# An antibody Fv against a TfoX/Sxy family protein

## The starting interface

The starting design was an antibody Fv modelled against a helix, a short strand and nearby loops of a TfoX/Sxy family protein from a Candidatus Dojkabacteria bacterium. All structures and binding effects here were computed, and only experiments could confirm them.

Target: MAYNEDLVGRIRSVLSSRSGVEEKNLFGGLTFAINGNMCCSISDKTGLILRVGTEKYEEALAMPNMQPRMLGEKKMNGMVVAEPAAYASDEDLAKIVNMAADVAAALPPKEKK

Starting design: VH: QVQLQESGPGLVAPSQSLSITCTVSGFSLTSSILNWVRQPPGKGLEWLGMILPSGIASYNSALKSRLSISKDNSKSQVFLKMNSLHTDDTARYYCARRRDLSLDYWGQGTTLTVSS VL: DIVLTQSPASLSASVGETVTITCRASGNASLRLAWYQQKQGKSPQLLVYYITALADGVPSRFSGSGSGTQYSLKINSLQPDDFGSYYCQHSYGMTLTFGGGTKLEIK

Binder residues carry HC (heavy chain) or LC (light chain), and unprefixed residues belong to the target. Numbering is sequential along each chain.

The heavy chain covered the helix: HC I33 and HC R99 lay against E58, HC P53 and HC S54 met E59, HC L101 rested on L61, and HC L52 on A62. HC D100 and LC Y50 both reached Y57 and K75. Farther along, LC L31 touched P68, LC R32 engaged the M66 backbone and E83, and LC Y92 sat against P64 and N65.

## The helix and neighboring strand

Trial 1 combined HC L52I with LC G93Y. The leucine rested on A62, while the glycine only grazed L61, A62 and M63. Predicted affinity was about unchanged, and the starting design remained the running best. The tyrosine lay against A62, M63 and P64, but the isoleucine scarcely reached A62 and HC S54 lost its hydrogen bond to E59, so gains and losses may have cancelled.

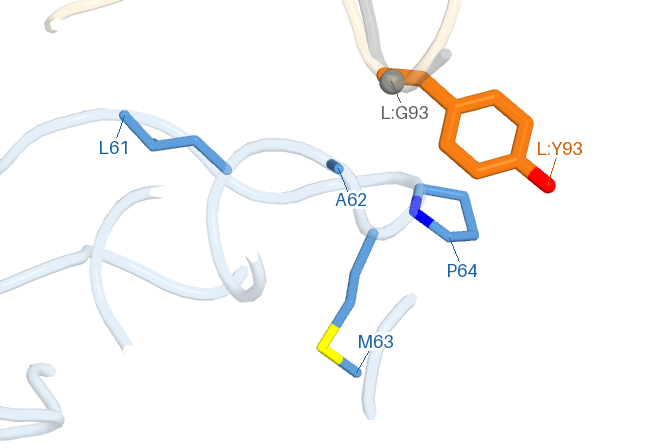
LC G93Y beside L61, A62, M63 and P64, with the old side chain gray, the new one orange and target residues blue. Dashes in these pictures mark polar contacts in a single prediction; a bond that most other predictions lack is treated as absent in the text.

Trial 2 made HC S31R/D100Y and LC R32L. The serine skimmed E55 and E58. The aspartate hydrogen-bonded to Y57 and E58 and paired with K75, while the arginine bonded to the M66 backbone and paired with E83. The calculation strongly disfavored the set, which was dropped. No reliable pose emerged; removing two salt bridges was a plausible cause, but no single replacement could be blamed.

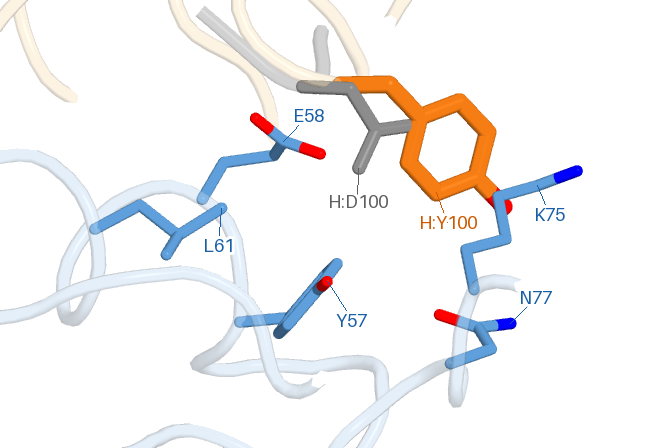
HC D100Y with Y57, E58, L61, K75 and N77.

Trial 3 tested LC S30N, at a serine that brushed Q67. Predicted affinity stayed level, and the serine was kept. Asparagine touched Q67 just as lightly, apparently finding no use for its amide.

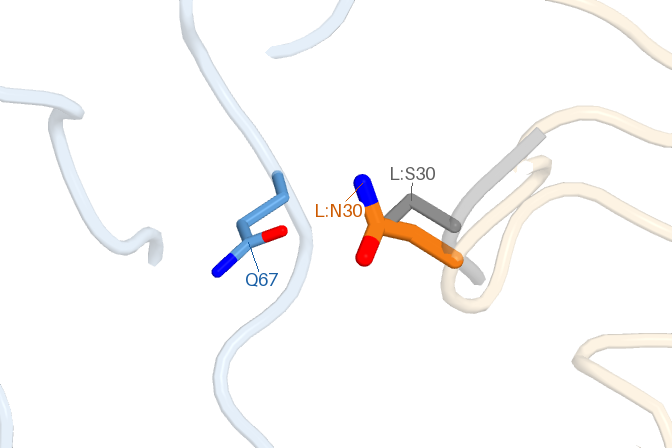
LC S30N beside Q67.

In trial 4, HC S54T replaced a serine that hydrogen-bonded to E59. The calculation had no clear preference, so the running best stood. Threonine hardly met E59, and HC P53 lost its packing there too, suggesting that these contacts contributed little.

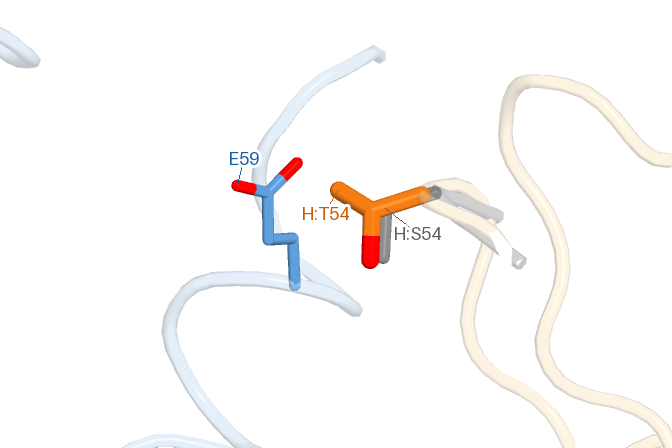
HC S54T beside E59.

Trial 5 paired HC R98Y with LC S30W. The arginine had glancing contact with E58, L61 and A62, and the serine with Q67. The pair was predicted to weaken binding greatly and was discarded. The complex could not be placed with confidence, so contacts offered no explanation; either aromatic ring may have been hard to accommodate.

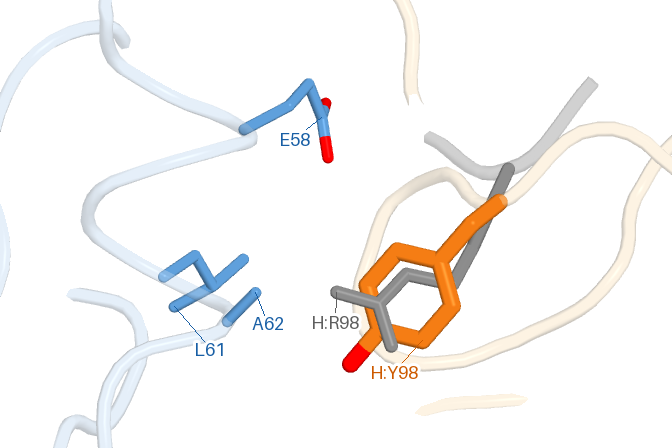
HC R98Y with E58, L61 and A62.

## Around Y57, E58 and K75

Trial 6 introduced HC D100E and LC L31I. The aspartate linked Y57, E58 and K75, and the leucine leaned on P68. Predicted affinity was higher, and both replacements entered the running best. Glutamate kept the polar contacts and added packing against Y57, though it remained near the like charge of E58. Isoleucine reached M70 as well as P68. LC R32 traded its M66 hydrogen bond for one to Q67, and LC Y50 lost its bond to Y57. Added packing at either replaced position may explain the gain.

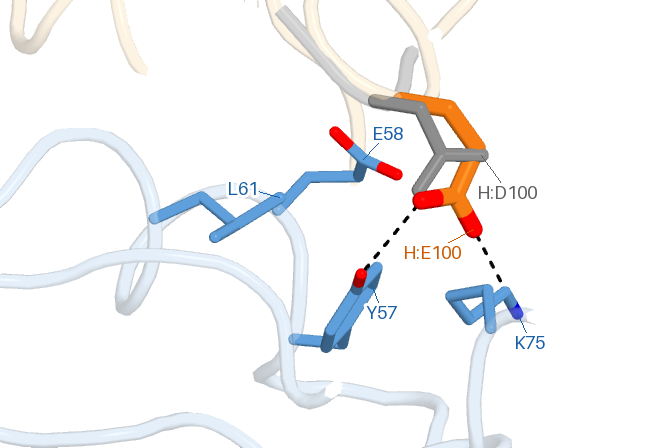
HC D100E with Y57, E58, L61 and K75.

Trial 7, HC L52F/E100D, changed the leucine on A62 and reverted the glutamate contacting Y57, E58 and K75. Predicted affinity was far lower, and neither replacement was retained. There was no dependable pose to inspect. Since aspartate had been tolerated in the starting design, the bulky phenylalanine was the likelier cause, although it was never tested alone.

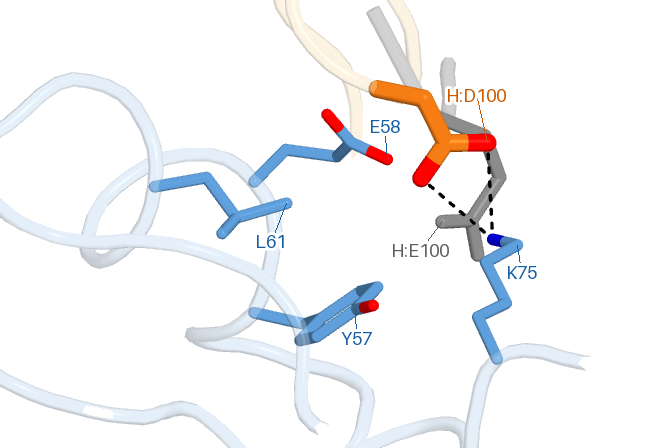
HC E100D with Y57, E58, L61 and K75.

Trial 8 joined HC R99K to LC S30G/A53L. The arginine lay against E58, and neither light-chain residue contacted the target consistently. The calculation favored the set, and all three were carried forward. Lysine stayed on E58 and glycine remained out of contact, while the new leucine and LC Y49 both packed against K75. HC L101 also reached P68, although LC R32 lost its E83 salt bridge and LC Y92 its bond to the N65 backbone. Better enclosure of the long K75 side chain was one possible reason, but the replacements were not separated.

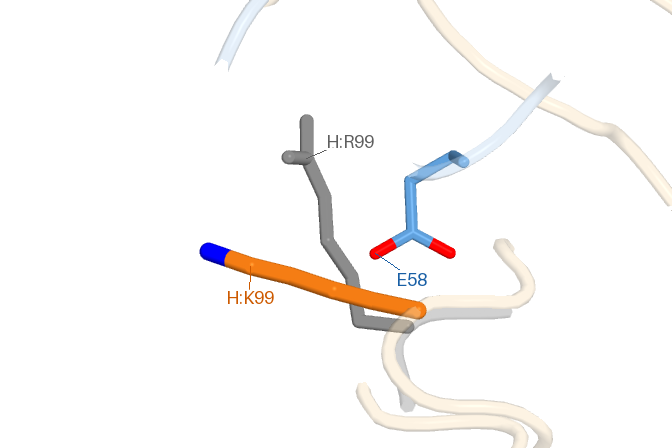
HC R99K beside E58.

## The stretch from L61 to P68

Trial 9 made HC L52S/L101R and LC G93P. HC L52 touched A62, HC L101 lay on L61 and P68, and the glycine grazed L61 through M63. The combination was predicted to weaken binding and was set aside. Arginine hydrogen-bonded to Q67 and the backbones of L61 and M66, and proline met A62 and M63. However, serine made no lasting contact, and the links from LC R32 to Q67, LC Y49 to K75 and LC Y92 to E83 disappeared. These losses, or the cost of confining a charge, may have outweighed the new bonds.

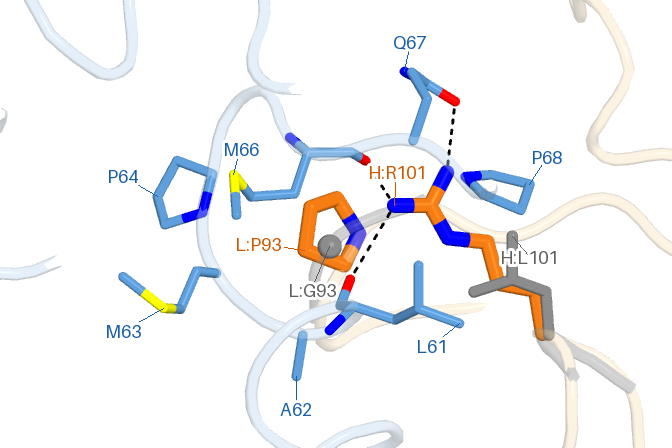
HC L101R and LC G93P with L61, A62, M63, M66 and Q67.

Trial 10 tested LC Y92N alone, replacing a tyrosine that hydrogen-bonded to E83 in the running best. Predicted affinity was much lower, so tyrosine stayed. Asparagine had no stable target contact. LC R32 returned from Q67 to M66 and E83, while HC L52 left A62 and HC L101 left P68. The tyrosine may therefore have helped seat both chains.

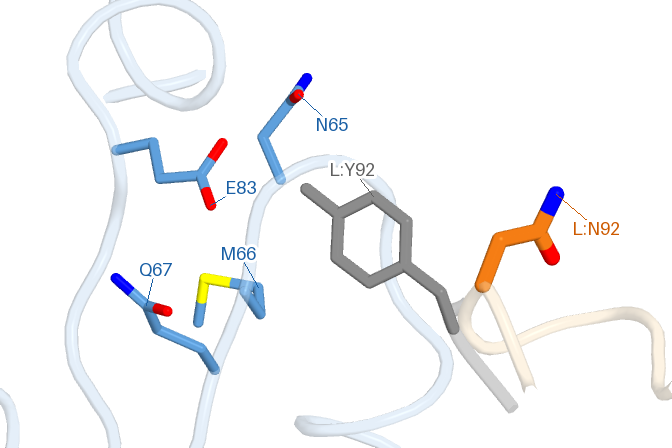
LC Y92N with N65, M66, Q67 and E83.

Trial 11, LC Y92E/G93N, replaced the same E83-bonded tyrosine and the glycine skimming L61 through M63. Predicted affinity was essentially the same, and the pair was not adopted. Glutamate found no steady partner, but asparagine hydrogen-bonded to the backbones of L61, M63 and M66 and packed against A62 and M63. LC R32 regained M66, and HC L101 lost P68. The new backbone bonds may have compensated for the missing tyrosine.

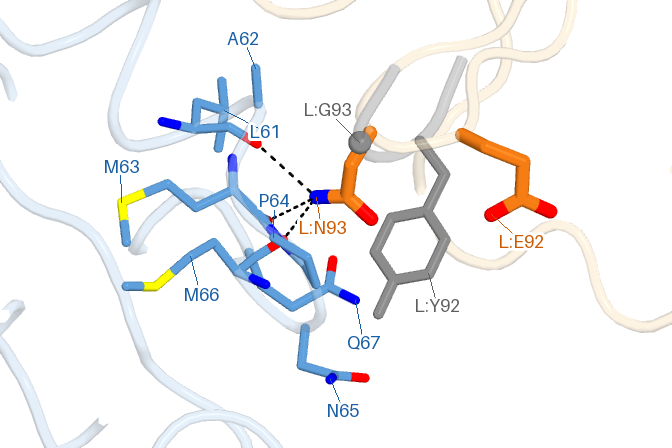
LC Y92E/G93N along target residues L61 through Q67.

## The flanks of the site

Trial 12 combined HC S54R with LC Y49F. The serine by then only brushed E59, and the framework tyrosine lay against K75. The calculation was indifferent, leaving the running best in place. Arginine packed against E59 and formed a salt bridge, while phenylalanine preserved the K75 contact. The charge pair perhaps gained little over interacting with water.

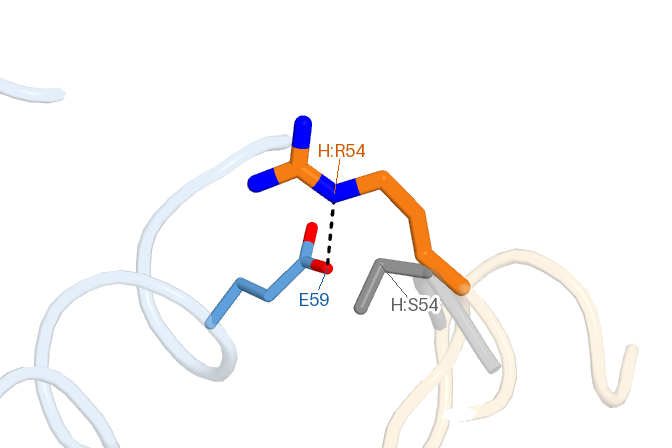
HC S54R beside E59.

Trial 13, LC A55E/Y92N, changed an alanine without regular target contact and the tyrosine bonded to E83. It was strongly disfavored by the calculation and was dropped. Neither new residue engaged the target. The shifts of trial 10 recurred, with HC R98 additionally meeting A62, so LC Y92N probably sufficed to explain the loss.

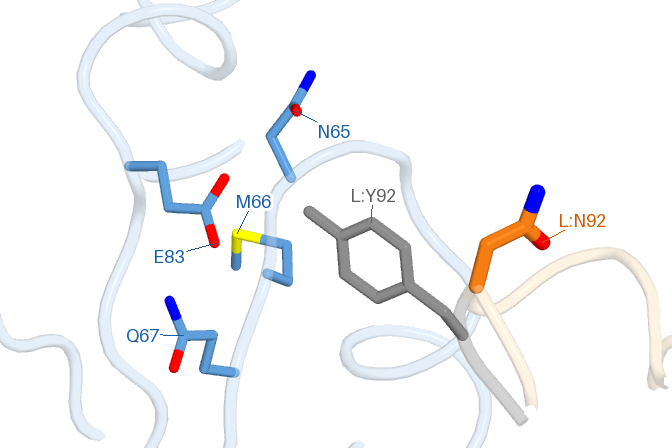
LC Y92N with N65, M66, Q67 and E83.

## The heavy-chain loops over the helix

Trial 14 made HC S31T/I33L/R98G. The isoleucine rested on E58, the serine lightly touched E55 and E58, and the arginine grazed E58, L61 and A62. Predicted affinity hardly moved, and none was kept. Threonine packed against E55, leucine held E58, and glycine just reached it. HC L52 shifted to E59, and light-chain bonds to M66 and N65 appeared, while some packing on P68 and K75 was lost. These changes may have balanced out.

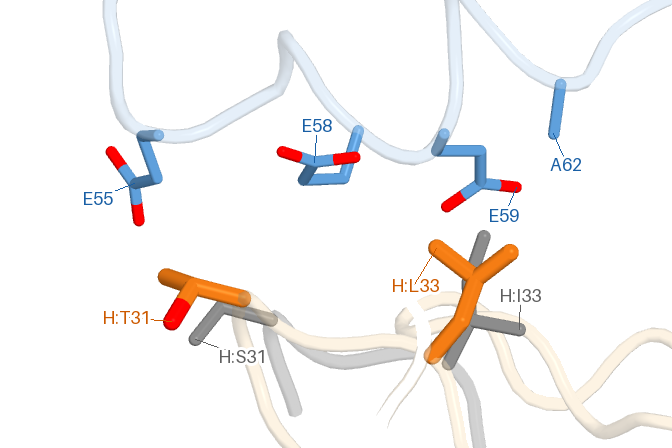
HC S31T/I33L with E55, E58, E59 and A62.

Trial 15 tested HC L101Q, at the leucine lying on L61 and P68. It was predicted to strengthen binding and joined the running best. Glutamine still packed against L61 and added hydrogen bonds to the L61 and M66 backbones. LC R32 regained M66, HC L52 moved from A62 to E59, LC I31 exchanged M70 for Q67, and HC E100 lost its K75 salt bridge. The neutral amide probably satisfied backbone groups that leucine could not. Arginine had reached the same residues in trial 9, but with a charge and two accompanying replacements.

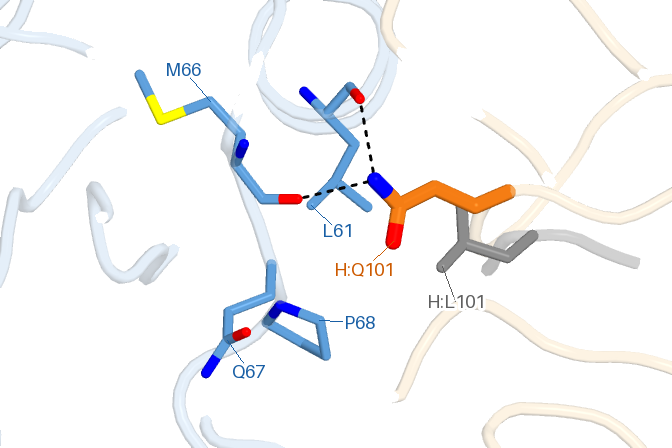
HC L101Q with L61, M66, Q67 and P68.

## The whole interface

The overall best design carried HC R99K/D100E/L101Q and LC S30G/L31I/A53L. Its predicted affinity was far higher than that of the start, and its interface was modelled with confidence.

Final design: VH: QVQLQESGPGLVAPSQSLSITCTVSGFSLTSSILNWVRQPPGKGLEWLGMILPSGIASYNSALKSRLSISKDNSKSQVFLKMNSLHTDDTARYYCARRKEQSLDYWGQGTTLTVSS VL: DIVLTQSPASLSASVGETVTITCRASGNAGIRLAWYQQKQGKSPQLLVYYITLLADGVPSRFSGSGSGTQYSLKINSLQPDDFGSYYCQHSYGMTLTFGGGTKLEIK

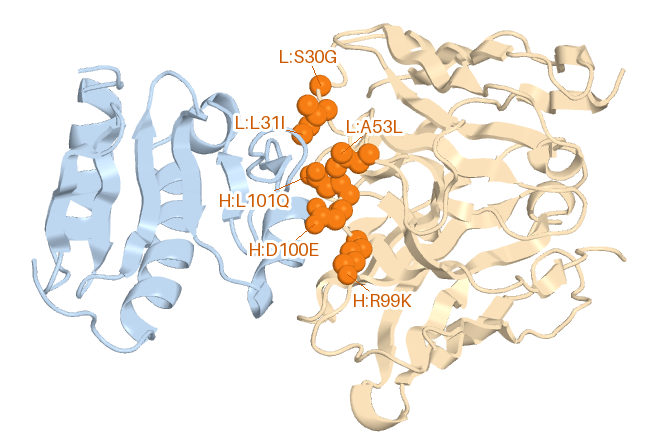
The final complex, with the target pale blue, the binder pale orange and side chains that differ from the start as orange spheres.

The predictions favored a neutral amide at HC 101, bonding to the L61 and M66 backbones; this was the only gain traced to a single replacement. Within combinations, they favored glutamate at HC 100 against Y57 and K75, isoleucine at LC 31 on P68, lysine at HC 99 on E58, glycine at LC 30, and leucine at LC 53, which finally rested on E73. They also favored keeping tyrosine at LC 92, which ended against P64 and N65. Adding or removing polar contacts to E59 made little predicted difference.

The clearest replacement to avoid was LC Y92N. The predictions also disfavored the set containing HC L101R and, more strongly, sets placing aromatic rings at HC 52, at HC 98 and LC 30, or at HC 100 alongside loss of LC R32, although individual responsibility in those sets remained unresolved.